# Fitting a minibinder to the tryptophan-lined sheet of an IS110-like domain

A tryptophan near the target's N-terminus offers its broad indole ring to any helix lying across the neighboring strands. It belongs to the transposase IS110-like N-terminal domain-containing protein from Actinomycetes, and its partner here is a 94-residue minibinder.

Target sequence: MAVPELWAGTDAGKAEHHCVVIDTEGKRKLSRRVANDEAALLQLIADVLALSGGEPVTWAIDLNAGGAALMIALLTDRFRMRFVEGLGSWVWCRQDLGCVC

Starting binder: EMTYKEKNGNVDMLMKLKGGNYIRFELKKSGKLITTTKYNGVEDKTTIKLKSKKEYEKKLKFLKEMAKESKDPLSDDEKIRYFKLAVMYMIMSQ

This is the structural model for those sequences.
Amino acid sequence: MAVPELWAGTDAGKAEHHCVVIDTEGKRKLSRRVANDEAALLQLIADVLALSGGEPVTWAIDLNAGGAALMIALLTDRFRMRFVEGLGSWVWCRQDLGCVC
Amino acid sequence: EMTYKEKNGNVDMLMKLKGGNYIRFELKKSGKLITTTKYNGVEDKTTIKLKSKKEYEKKLKFLKEMAKESKDPLSDDEKIRYFKLAVMYMIMSQ
């Protein structure tokens, strides 16, 4: 039985981010504003992974406002995400399936 | 403001946002998904051929959930972020 994939979308900003998480049916699982701060972003990522139950999460990040560097660094360095082509100012990265840090 | 229309097996969903921005999804019974966004003066249009009838049905269900979410009394900011993510999902979940 396939487990639904979660998609986390982050509208990055200099002072804070706004994260929305949806499942494959489009149902909103989380909507949260978080400080652009390492501890706050790590907590957000941990909360999203808890929602996924350990299943892969795809992260989409809107780079338009320019505050995304810390979020991107955490995702790539701590969670081994890779970037893929985006839409407009959006880029996204995908958690490698079966990857262990 | 959101409109959801189904005609001859084709779905046309338009979400008008502030400032003349909008998001439009056209799901064709032929298996094409056409996504149009206009945000801050930038218009972007993407056409994707769905690989199966199962994929068509998944996209249809997703569009119906989006219509349901648009009735939520959330602020315009939260709706915009939800719909931007939903657009990304529709394009990239092939």

All structures and outcomes here are computed, and none has been checked by experiment.

The binder's second helix starts out against the target's Trp7, Val20, Ile22, Trp90 and Trp92, while its first helix and the following loop meet the target's loop from Thr24 to Arg28. Each round makes substitutions in the parent, meaning the best binder so far.

## The second helix and its flanks

Round 1 changes Arg81 to Ser, replacing a long side chain that rests against the target's His18. Predicted affinity rises, and the variant becomes the parent. Ser81 keeps that contact and hydrogen bonds to both His18 and the target's Asp11. The pose shifts, bringing binder Tyr82 onto target Val20 and binder Ser93 onto target Trp7. A small polar residue probably lets the helix settle closer.

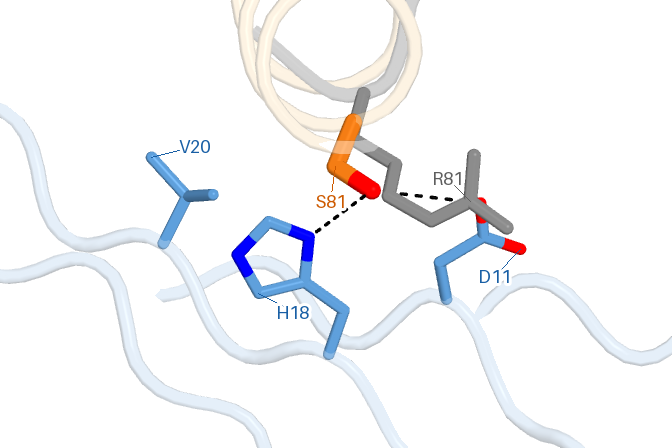
Arg81 to Ser beside Asp11, His18 and Val20, with the old side chain gray, the new one orange and target residues blue. Only one of the repeated predictions is pictured each time, with dashes for its possible hydrogen bonds; the text follows the consensus of the predictions, so the two can differ.

Round 2 pairs Glu69 to Asp with Ser81 to Ala. The glutamate lies against the target's Arg28 in a salt bridge, and the serine makes the hydrogen bonds just described. The calculation disfavors the pair. Asp69 keeps the bridge but loses the packing, while Ala81 only grazes the target. The missing hydroxyl is a plausible cause, though either substitution could be responsible.

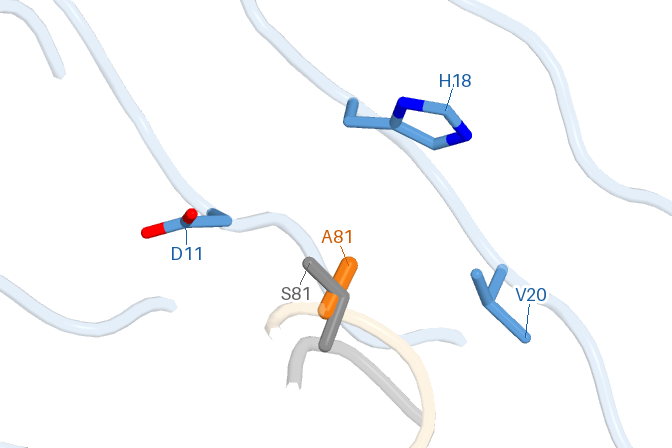
Ser81 to Ala, with the target's Asp11, His18 and Val20.

In round 3, Leu74 to Met alters a contact with the target's Arg28, and Gln94 to Trp alters a terminal residue with no lasting partner. The score is about level, so the parent stays. Met74 meets the same arginine and Trp94 finds no stable contact, suggesting that the extra bulk has little to do.

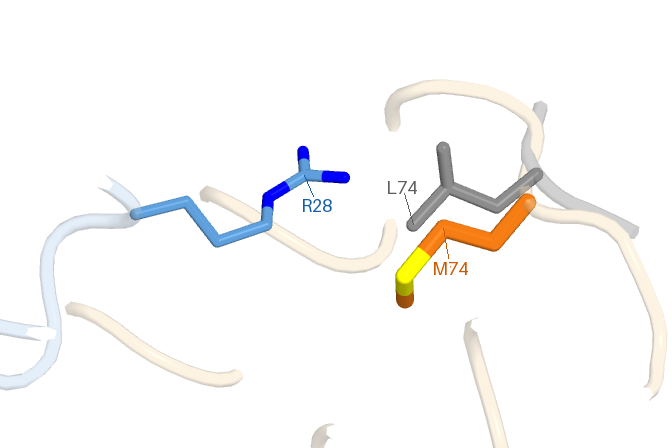
Leu74 to Met, next to the target's Arg28.

Round 4 tries Ser93 to Tyr, where the serine touches the target's Trp7. Predicted affinity falls sharply. The tyrosine still touches Trp7, so the contacts leave the drop unexplained.

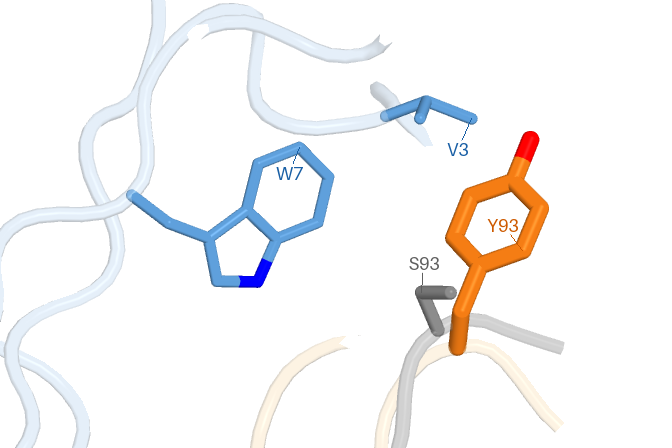
Ser93 to Tyr, with the target's Val3 and Trp7.

## The middle of the sheet

Round 5 changes Leu85 to Ala. The leucine spreads across the target's Trp7, Ala8, Gly9, Val20 and Ile22. This substitution is favored by the calculation and carried forward. Ala85 touches only Trp7 and Ile22, but binder Ile80 now reaches target Asp11, and Ser81 bonds to that aspartate's backbone instead of its side chain. The gain comes even though binder Lys84 loses a salt bridge to Asp11. Leucine may have been propping the helix away from the sheet.

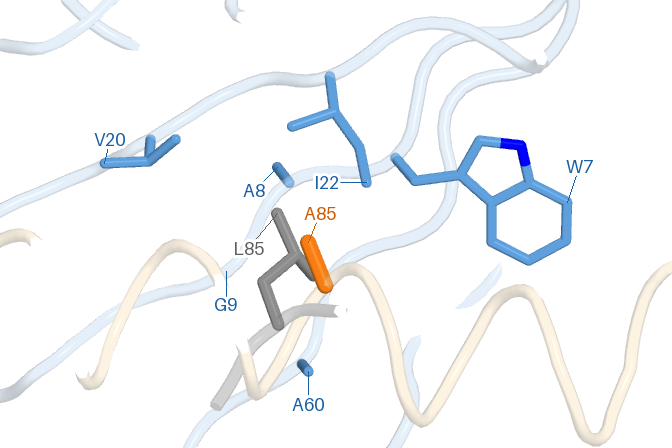
Leu85 to Ala, over the target's Trp7, Ala8, Gly9, Val20, Ile22 and Ala60.

Round 6 makes Ile91 to Val, at a residue that just brushes the target's Leu87. The change is predicted to be harmless but no help, and is not kept. Val91 leans on the target's Trp92, apparently an even trade.

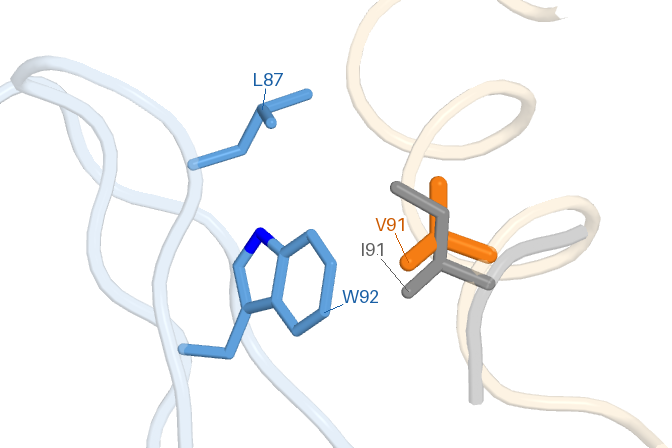
Ile91 to Val, near the target's Leu87 and Trp92.

Round 7 combines Asp77 to Leu with Tyr89 to Trp. The aspartate touches the target's His18 and sits near the like-charged Asp11. The tyrosine contacts the target's Trp7 and Thr24 and hydrogen bonds to the Thr24 backbone. The result is inferior by the score. Leu77 removes the charge opposition and packs against Asp11 and His18, while Trp89 keeps both neighbors but loses the hydrogen bond. That loss may outweigh any relief, although the pair cannot be separated.

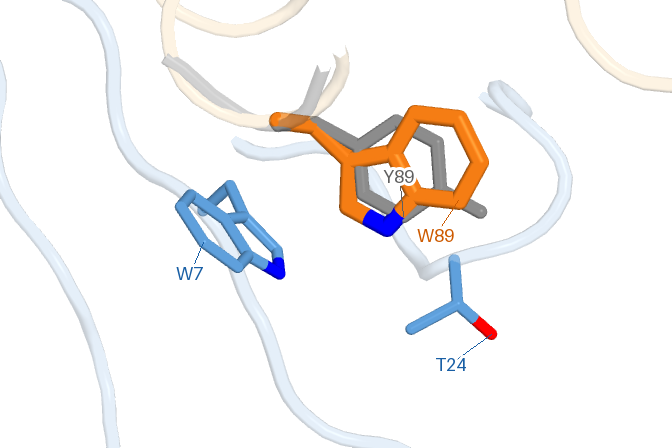
Tyr89 to Trp, against the target's Trp7 and Thr24.

Round 8 brings Glu65 to Asn and Lys84 to Met. The glutamate lies along the target's Glu25, Gly26 and Lys27, forming a salt bridge with the last. The lysine bonds to the backbone of target Thr10 and rests on Trp90. Together they are predicted to be helpful, and both enter the parent.

Asn65 trades the salt bridge for a hydrogen bond to the Glu25 backbone. Met84 nestles among the target's Thr10, Ala60, Ile61, Asp62 and Trp90, and binder Tyr39 gains a hydrogen bond to Asp62. An uncharged, flexible chain may suit this enclosed spot better than lysine, but neither substitution can take sole credit.

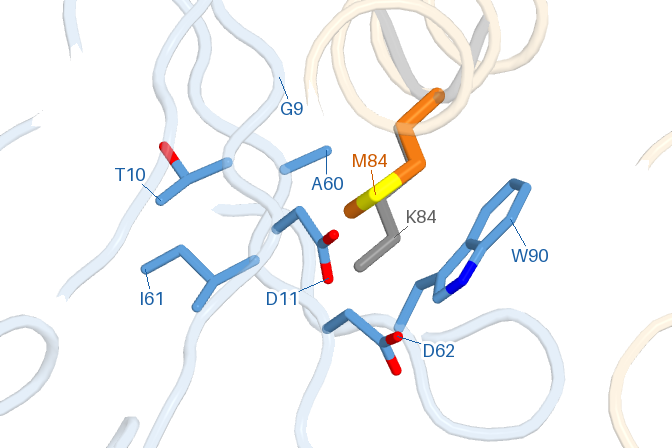
Lys84 to Met, among target residues including Thr10, Ala60, Ile61, Asp62 and Trp90.

## The rim around Asp11 and Arg28

Round 9 tests Thr37 to Ile and Asp77 to Ile. The threonine hardly reaches the target's Leu87, and the aspartate still sits by target His18 and Asp11. Predicted affinity falls, and the parent stands. Ile37 gains packing against the target's Leu87 and Trp90, and Ile77 retains His18, so the contacts offer no clear cause. Both hydrophobic replacements at 77 have been disfavored, though each came with a second substitution.

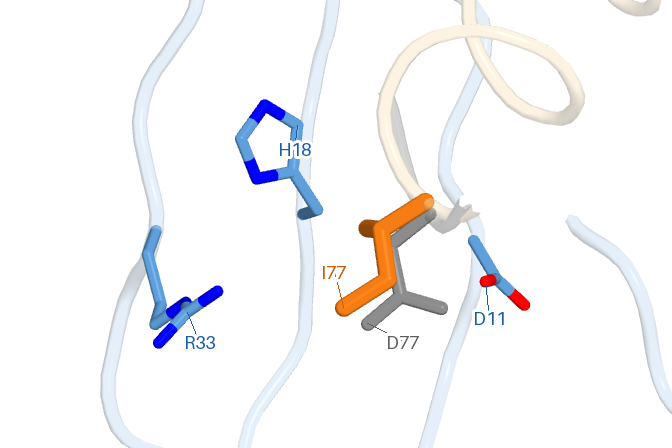
Asp77 to Ile, with the target's Asp11, His18 and Arg33.

Round 10 changes Asp72 to Phe, replacing a salt bridge partner of the target's Arg28. The calculation is essentially indifferent, and Asp72 stays. Phe72 makes no persistent contact. The bridge seems dispensable, perhaps because binder Glu69 also pairs with that arginine.

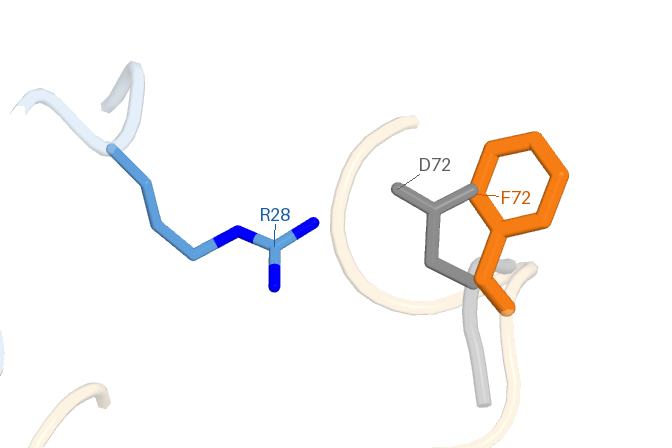
Asp72 to Phe, near the target's Arg28.

## Between Trp7 and Trp92

In round 11, Met88 to Ala shortens a side chain that touches the target's Trp7, Thr58, Trp59, Ala60 and Trp92. The variant is disfavored by the calculation. Ala88 still meets Trp7 and Trp92 but no longer reaches the strand from Thr58 to Ala60. Unlike position 85, this one seems to need length to fill its space.

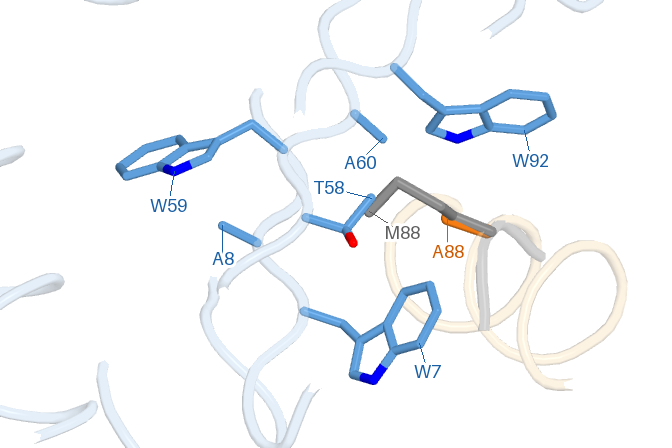
Met88 to Ala, with the target's Trp7, Ala8, Thr58, Trp59, Ala60 and Trp92.

Round 12 tries Ile91 to Thr, where the isoleucine now lies against the target's Trp92. Predicted affinity holds about steady, and the parent is unchanged. Thr91 keeps the contact. With valine also tolerated, the position appears undemanding, at least among β-branched residues.

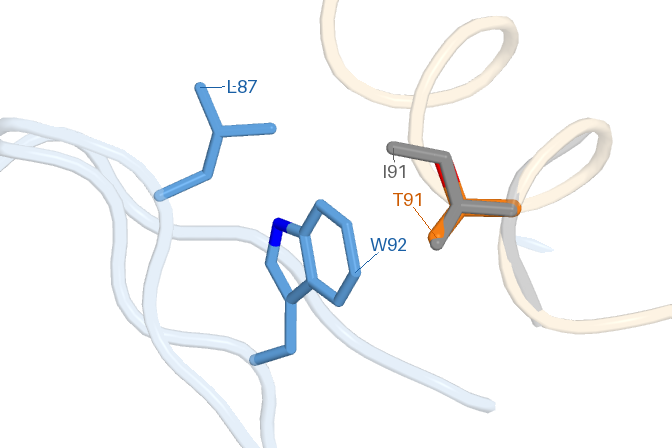
Ile91 to Thr, beside the target's Leu87 and Trp92.

## Around Thr24 and the neighboring strands

Round 13 exchanges aromatics, with Tyr39 to Phe and Phe62 to Tyr. The tyrosine bonds to the target's Asp62 and touches Trp90, while the phenylalanine covers target Ile22, Thr24, Glu25 and Gly26. The pair is far inferior by the score. Phe39 loses Asp62 and scarcely meets Trp90, and the binder's new Tyr62 loses Ile22. Removing a bonded hydroxyl or adding one near a hydrophobic contact could each be costly.

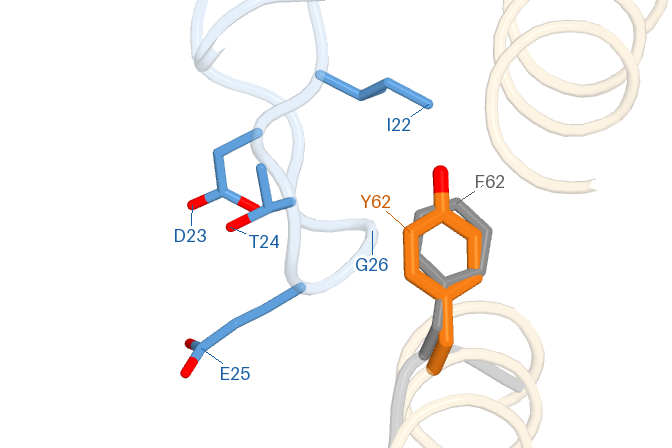
Phe62 to Tyr, along the target's Ile22 through Gly26.

Round 14 makes Tyr89 to Ile alone, replacing the ring that contacts target Trp7 and Thr24 and bonds to the Thr24 backbone. It is predicted to be very harmful. Ile89 touches Trp7 and Ile22 but loses Thr24 altogether, suggesting that hydrophobic packing is not enough here.

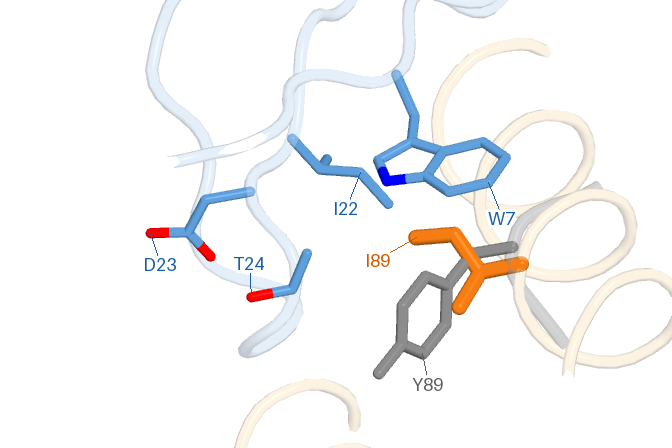
Tyr89 to Ile, with the target's Trp7, Ile22, Asp23 and Thr24.

Round 15 tries Tyr89 to His, at the same link between target Trp7 and Thr24. The calculation strongly disfavors it. His89 touches both and even hydrogen bonds to Trp7, but the bond to the Thr24 backbone is gone. Tryptophan, isoleucine and histidine all lose that bond, which points to the reach of tyrosine's hydroxyl as the likely requirement.

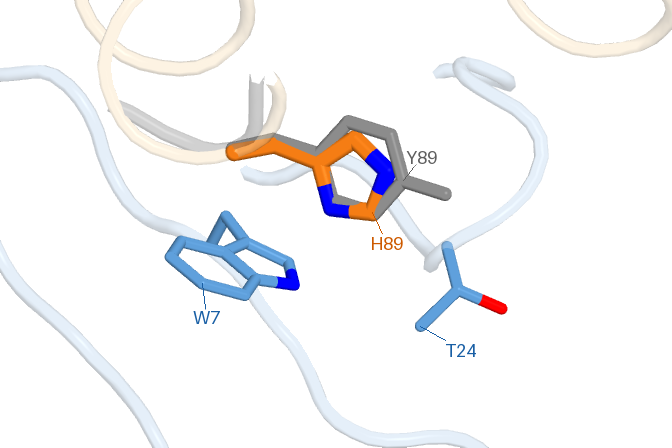
Tyr89 to His, by the target's Trp7 and Thr24.

Round 16 joins Phe62 to Thr with Ala85 to Ser. The phenylalanine covers the target's Ile22 and adjoining loop, and the alanine sits on target Ala8 and Ile22. Predicted affinity falls steeply. The variant cannot be reliably placed on the target, so its contacts are unknown. Both substitutions put polar groups where nonpolar ones met Ile22, which may be the trouble.

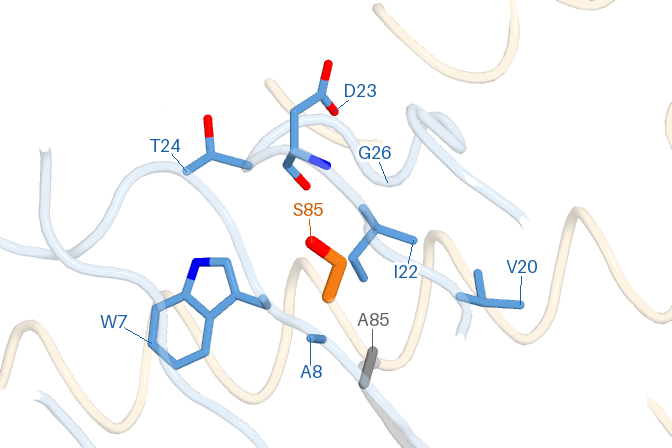
Ala85 to Ser, laid onto the parent's pose, with target residues including Trp7, Ala8, Val20 and Ile22.

Round 17 revisits Ser93 to Tyr in the current parent, where the serine still touches the target's Trp7. Once again the variant is far inferior by the score. This time Tyr93 leaves Trp7 for the target's Val3. Large losses in both backgrounds suggest that the ring fits poorly at this end of the helix.

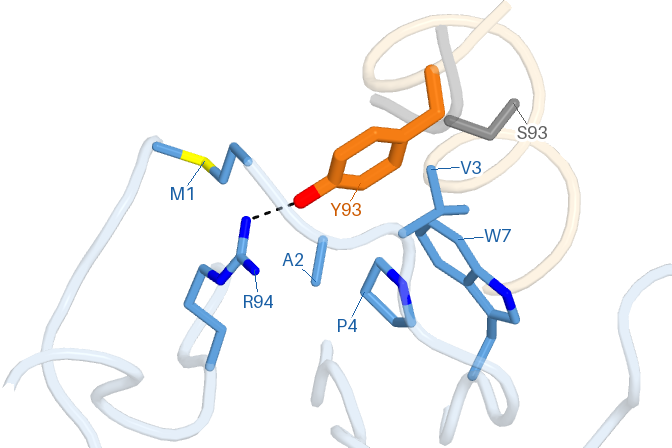
Ser93 to Tyr, with target residues including Val3, Pro4, Trp7 and Arg94.

## What the site asks of a binder

The best design is the parent from round 8, carrying Glu65 to Asn, Arg81 to Ser, Lys84 to Met and Leu85 to Ala. It is far superior to the start by the score, and its interface is predicted with confidence.

Best binder: EMTYKEKNGNVDMLMKLKGGNYIRFELKKSGKLITTTKYNGVEDKTTIKLKSKKEYEKKLKFLKNMAKESKDPLSDDEKISYFMAAVMYMIMSQ

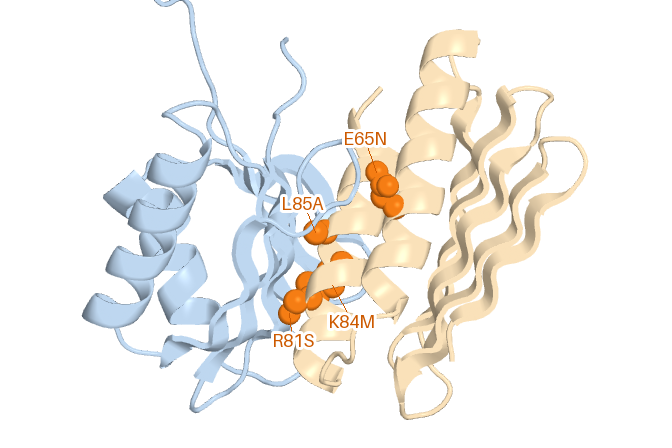
The whole complex, with the target pale blue, the binder pale orange and side chains that differ from the start shown as orange spheres.

The predictions favor a second helix with small residues where it passes close to the sheet: serine at 81, bonding to target Asp11 and His18, and alanine at 85, over Ala8 and Ile22. They favor a long nonpolar chain at 88, reaching toward target Ala60, and tyrosine at 89, spanning Trp7 and the Thr24 backbone. Binder Met84 and Asn65 are supported as a pair. Binder Tyr39, bonded to target Asp62, and Phe62, covering target Ile22, look worth keeping, though neither was tested alone.

Binder positions 72, 74, 91 and 94 appear tolerant of the changes tried. The predictions argue against arginine at 81, leucine at 85, alanine at 88, tyrosine at 93 and, less directly, hydrophobic residues at 77. They also warn against giving up the backbone hydrogen bond made by Tyr89.